Target, a Tlde1 domain-containing protein from Pseudomonadota: MPWQYSQRTGQLTRGTGPVVGQGYSGRGVGQNNPQMQNQVGMGPIPTGSYSIGAPFHHSHAGGYTMRLTPDVGTDTQHRSGFMIHGDSTAHPGQASDGCIVLDRRVRVLIWNSGDRQINVVP

Starting nanobody (VHH): DVQLVESGGGLVQPGGSLRLSCAYSGSTSNIESLDWYRQAPGKERELVAGIFLEFIPLADSTNYADSVKGRFTISRDSAKNTVYLQMNSLKPEDTAVYYCNAYVRIGGLQYDYWGQGTQVTVSS

Structure prediction before any mutation:
Amino acid sequence: MPWQYSQRTGQLTRGTGPVVGQGYSGRGVGQNNPQMQNQVGMGPIPTGSYSIGAPFHHSHAGGYTMRLTPDVGTDTQHRSGFMIHGDSTAHPGQASDGCIVLDRRVRVLIWNSGDRQINVVP
Amino acid sequence: DVQLVESGGGLVQPGGSLRLSCAYSGSTSNIESLDWYRQAPGKERELVAGIFLEFIPLADSTNYADSVKGRFTISRDSAKNTVYLQMNSLKPEDTAVYYCNAYVRIGGLQYDYWGQGTQVTVSS
Repeated sequence: MPWQYSQRTGQLTRGTGPVVGQGYSGRGVGQNNPQMQNQVGMGPIPTGSYSIGAPFHHSHAGGYTMRLTPDVGTDTQHRSGFMIHGDSTAHPGQASDGCIVLDRRVRVLIWNSGDRQINVVP
Repeated sequence: DVQLVESGGGLVQPGGSLRLSCAYSGSTSNIESLDWYRQAPGKERELVAGIFLEFIPLADSTNYADSVKGRFTISRDSAKNTVYLQMNSLKPEDTAVYYCNAYVRIGGLQYDYWGQGTQVTVSS
């Protein structure tokens, strides 16, 4: 059952189930703002379906980072490089230029579920 | 700060076994998880296995990369402040430097601490 992330609320669910966690995507006036998903470096991750890659250490995003590869048919608004990662220690709440920021505990739940797909919705 | 020291690496033939140890010390009361990562030359440092030190109602206390599931086992001896990685049925693709990582949360801030690594080489 695929994961679902709401751009507007930052809520993560497993399919239509209860909220498992909450995060954010984008920065400034673009953070969690579906109307700005075409704004490179500002808007949230665009709506669509993404495949979740194996956790790794990213030099800027930190440990337990997972790449999001857009599935066929997902319109990324000419944006790329999407990931799920943790918040910034130096600038909490400001760690995303379009990636999904979620707590470590939630990211482990995503991976441990065996579900490798996330649907981004408004 | 948390200090981490890995040991137990070495040269082993395919199909063999090794047990890695990671001794952790310092400000350990805020450690949320201890993980093993590995890095082969020219590749990213990838997750191997992790263990949570706190209760999580919906999740297992351990998690694994798909490529090692069923072959590797992470465990912890809290009395010795040591986490272990038992590696069985080793393959040449398991060759890498293995790193211990401590994930720490203090007041909403997140920190990762790393050991210096221990080399594992699987070769005939």

The site centered on a target helix carrying R104, R105, V108, W111 and N112, flanked by loops. The nanobody's framework lay against target P55, F56, H57 and Y64, while its CDRs formed salt bridges with target D103, R104 and R105. Numbering is sequential along each chain, and all mutations are in the binder.

The structures and binding changes here are computational predictions, not observations. Each trial was compared with the parent, the best design up to that point.

## Trial 1: N101Y, Y111K

This CDR3 pair was predicted to bind far worse. Binder N101 had only grazed target R104, while Y111 had packed against target T89. The variant had no reliable pose, so neither the added bulk nor the new charge could be singled out.

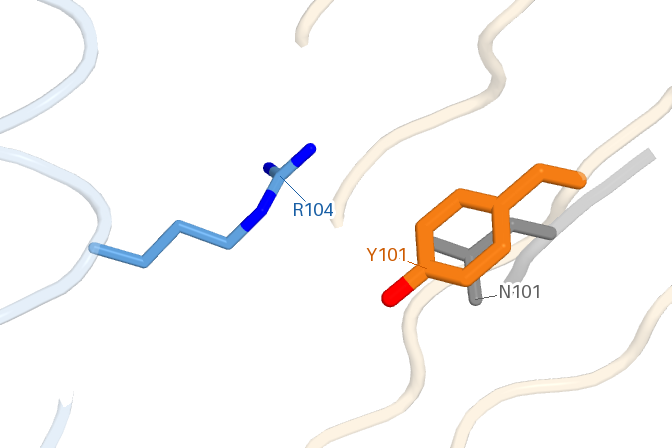
N101Y beside target R104, with the old side chain gray, the new one orange and the target blue. Each close-up shows one of several predicted models, with close polar atoms joined by dashes; the text follows the consensus of the predictions, so the two can differ.

## Trial 2: D35P, L58F

D35P with L58F ranked far worse and could not be placed confidently. In CDR1, D35 had formed a salt bridge with target R104, which proline cannot do. That was a plausible cost, although L58F changed CDR2 at the same time.

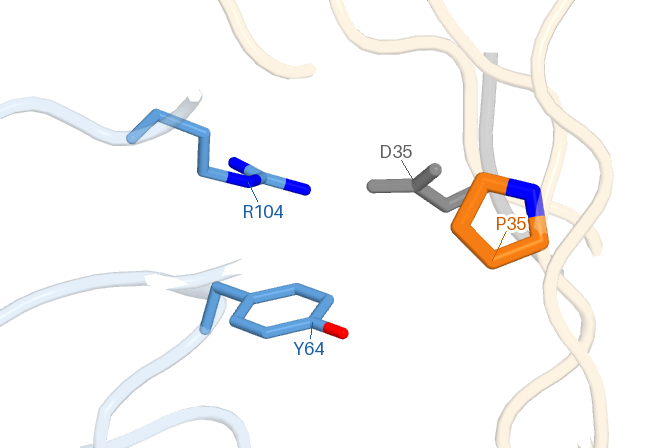
D35P with target Y64 and R104.

## Trial 3: E32F, L58M

The combination underperformed badly in silico. Neither E32 in CDR1 nor L58 in CDR2 had held a steady target contact, and the variant's pose was uncertain, so contacts did not explain the drop.

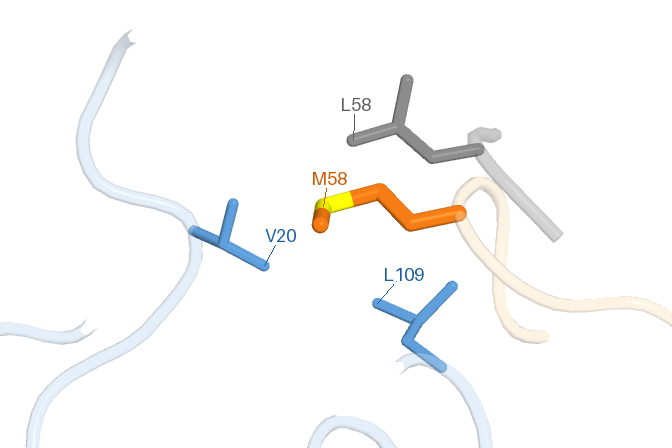
L58M with target V20 and L109.

## Trial 4: L58Y, L109D

These mutations gave a poorer predicted binder. Binder L109 in CDR3 had packed against target T89; aspartate, short and charged, did not, and Y58 only brushed target R14. CDR2 gained contacts with target N112, but the binder lost others with target H57, Y64 and R105, suggesting a shifted pose.

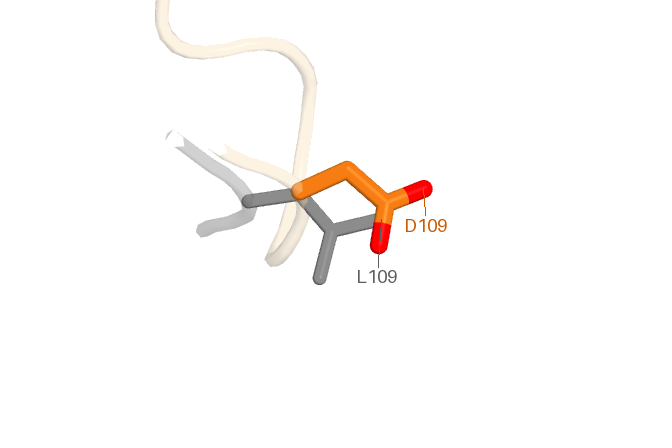
L109D, with the old binder laid onto the new pose and no target residue close enough to draw.

## Trial 5: E32D, R105H

The pair was predicted to destabilize the complex greatly. Binder R105 in CDR3 had formed a salt bridge with target D103. Histidine, shorter and mostly neutral, lost it, while D32 made only marginal contact with target R105. The missing charge pair was the likelier cause.

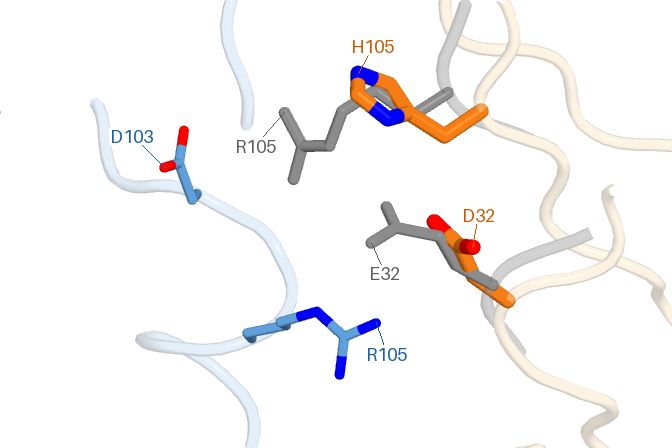
Binder R105H and E32D with target D103 and R105.

## Trial 6: F52L, F55L

These CDR2 mutations ranked better and were carried forward. L52 packed against target R105 and V108, as phenylalanine had, and position 55 still had no steady contact. New hydrogen bonds linked binder S33 to target R104 and the L53 backbone to target R105. The smaller side chains may have let the loops settle against the helix.

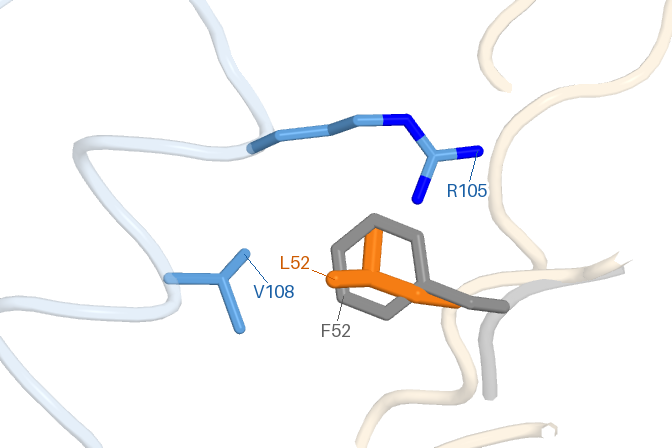
F52L with target R105 and V108.

## Trial 7: D35L, R105N, D112L

This triple was a far poorer predicted binder, with no dependable pose. It removed three salt bridges at once: binder D35 and D112 to target R104, and binder R105 to target D103. Neutral replacements probably left those target charges poorly compensated.

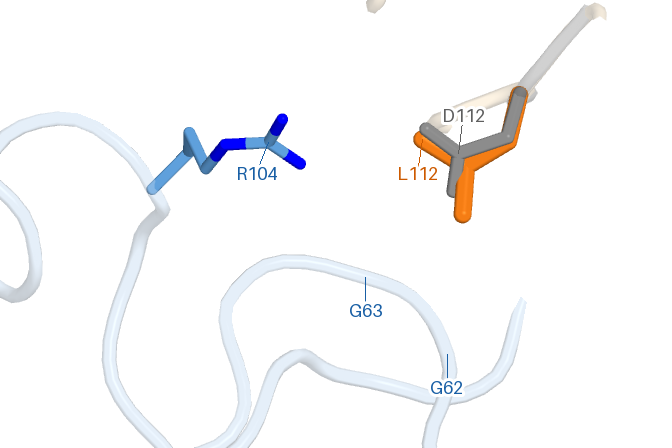
D112L with target G62, G63 and R104, the variant laid onto the parent's pose.

## Trial 8: E54P, R105K, G108S

The variant was predicted to bind better and became the parent. Binder K105 kept the salt bridge to target D103, and S108 lightly touched target T89 and P92. P54 gave up glutamate's salt bridge to target R105, but neighboring L55 now packed against that arginine. The S33 hydrogen bond disappeared. Proline may have favorably reshaped CDR2, though no mutation was tested alone.

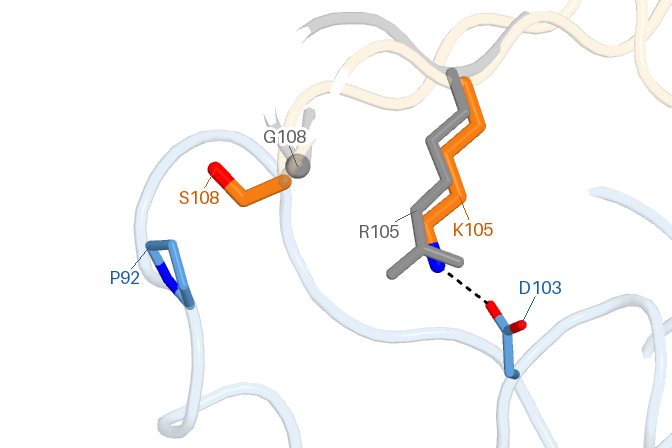
Binder R105K and G108S with target P92 and D103.

## Trial 9: L52E, Y103K, L109F

Together these ranked far worse. E52 gained a salt bridge with target R104 and still touched V108, but lost leucine's packing against target R105. That arginine also lost its L53 backbone hydrogen bond and the packing and salt bridge that binder E32 made in the parent. Binder K103 and F109 retained their predecessors' packing on target R104 and T89. The new charge pair apparently could not offset the losses, and lysine beside R104 may have added repulsion.

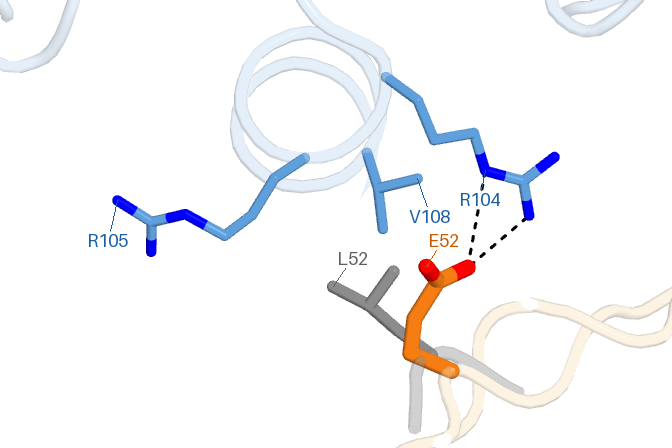
L52E with target R104, R105 and V108.

## Trial 10: L53F, L55I

Predicted binding was essentially unchanged, and the parent stayed. F53 kept the hydrogen bond to target R105, which ran through the binder's backbone and so needed no particular side chain. I55 packed against the same arginine as leucine had, consistent with their similar size and hydrophobicity.

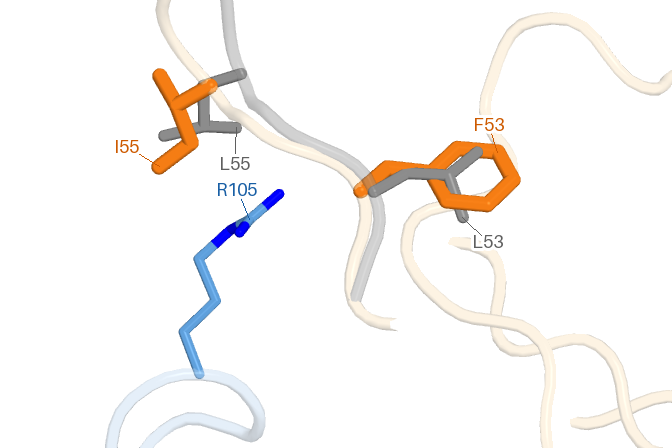
L53F and L55I with target R105.

## Trial 11: Y103L, Q110D

This CDR3 pair underperformed in silico. L103 still packed against target R104, while D110 traded glutamine's backbone hydrogen bond to target T89 for a salt bridge with target R107. The S33 hydrogen bond returned and binder L109 reached target P92, but N63 lost its packing on target N112. These mixed changes did not clearly explain the decline.

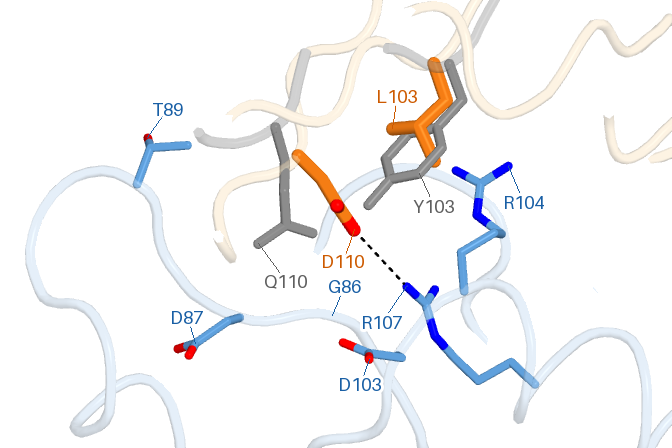
Q110D and Y103L with target residues including T89, R104 and R107.

## Trial 12: L52E, L53Q, Q110Y

The three mutations were predicted to bind much worse. E52 again paired with target R104, this time losing the packing on both R105 and V108, and binder D112 lost its own bridge to R104. Y110 kept the backbone bond to target T89, but Q53 lost the one to target R105. Framework packing on target W111 and N112 also went. Glutamate may have competed for an already paired arginine while giving up hydrophobic contact.

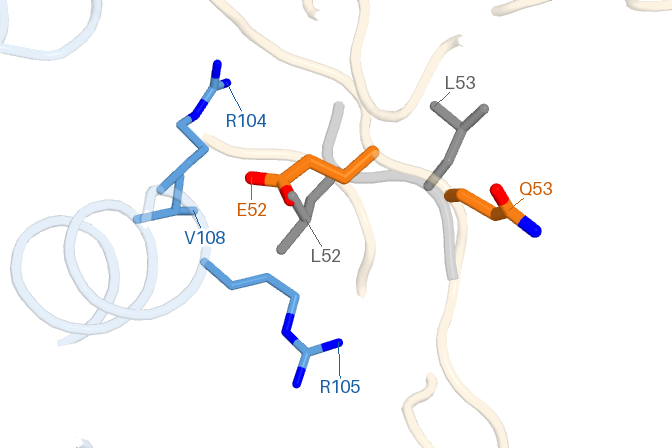
L52E and L53Q with target R104, R105 and V108.

## Trial 13: L52Y, K105T

L52Y with K105T ranked far below the parent. Y52 packed against target R105 but no longer V108, and binder E32 and L53 lost their contacts with that arginine. Short, neutral T105 could not maintain the salt bridge to target D103. Either mutation could have driven the drop.

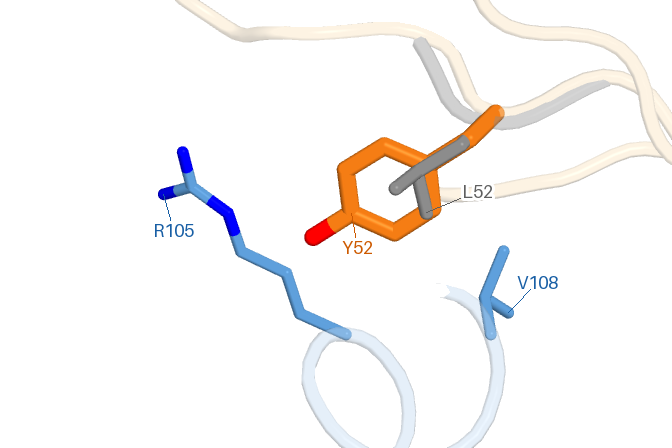
L52Y with target R105 and V108.

## Trial 14: E32Q, Y103N, Q110E

This set ranked about level with the parent and was not kept. Q32 lost the salt bridge to target R105 and packed against R104 instead, which binder N103 also still touched. E110 exchanged the bond to target T89 for a salt bridge with R107, plus packing and a hydrogen bond to R104's backbone. Glutamate's longer reach than aspartate may have helped balance the losses.

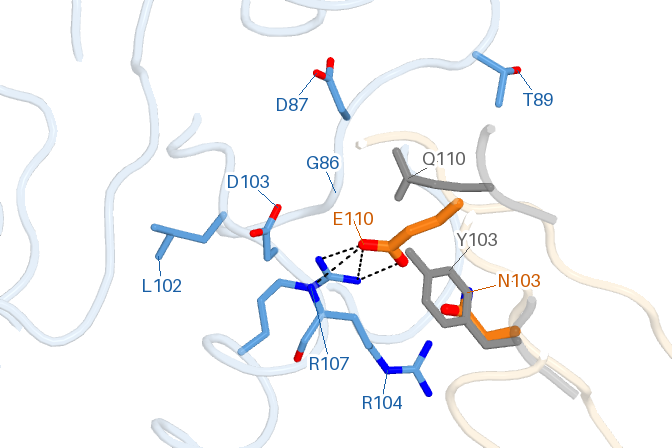
Q110E and Y103N with target residues including T89, R104 and R107.

## Trial 15: E32N, Q110K, D112W

The variant was predicted to destabilize the complex severely, and no trustworthy pose emerged. It removed the acids that had paired with target R105 (E32) and R104 (D112), and added a lysine at 110, where glutamine had bonded to target T89. The shift toward positive charge probably suited this arginine-rich surface poorly.

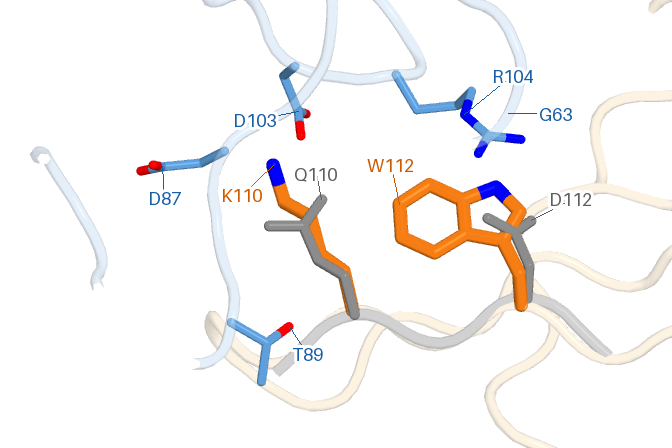
Q110K and D112W with target residues including T89 and R104, the variant laid onto the parent's pose.

## What the predictions favor

The best design came from trial 8 and carried F52L, E54P, F55L, R105K and G108S. It ranked far better than the start, with a confidently modelled interface.

Final sequence: DVQLVESGGGLVQPGGSLRLSCAYSGSTSNIESLDWYRQAPGKERELVAGILLPLIPLADSTNYADSVKGRFTISRDSAKNTVYLQMNSLKPEDTAVYYCNAYVKIGSLQYDYWGQGTQVTVSS

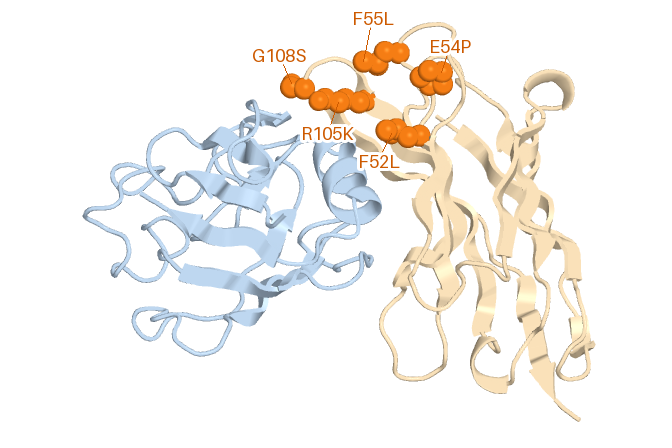
The final complex, with the target pale blue, the binder pale orange and the changed side chains as orange spheres.

The predictions favored acids at binder 35 and 112 for target R104, and a long, positive side chain at binder 105 for target D103. Every variant that gave these up ranked far worse, though always alongside other mutations.

Against target R105 and V108, the favored arrangement was leucine at binder 52, supported by the backbone at 53 and an aliphatic residue at 55. Binder 109 appeared to suit a hydrophobic side chain against target T89, while 53 and 103 showed some tolerance. Framework Y37, E44, R45, L47, N63 and D66 carried much of the remaining interface, but were never varied.

The changes to avoid, by these predictions, were glutamate or tyrosine at binder 52, extra positive charge near the target's arginines, and new salt bridges gained at the expense of packing on the helix.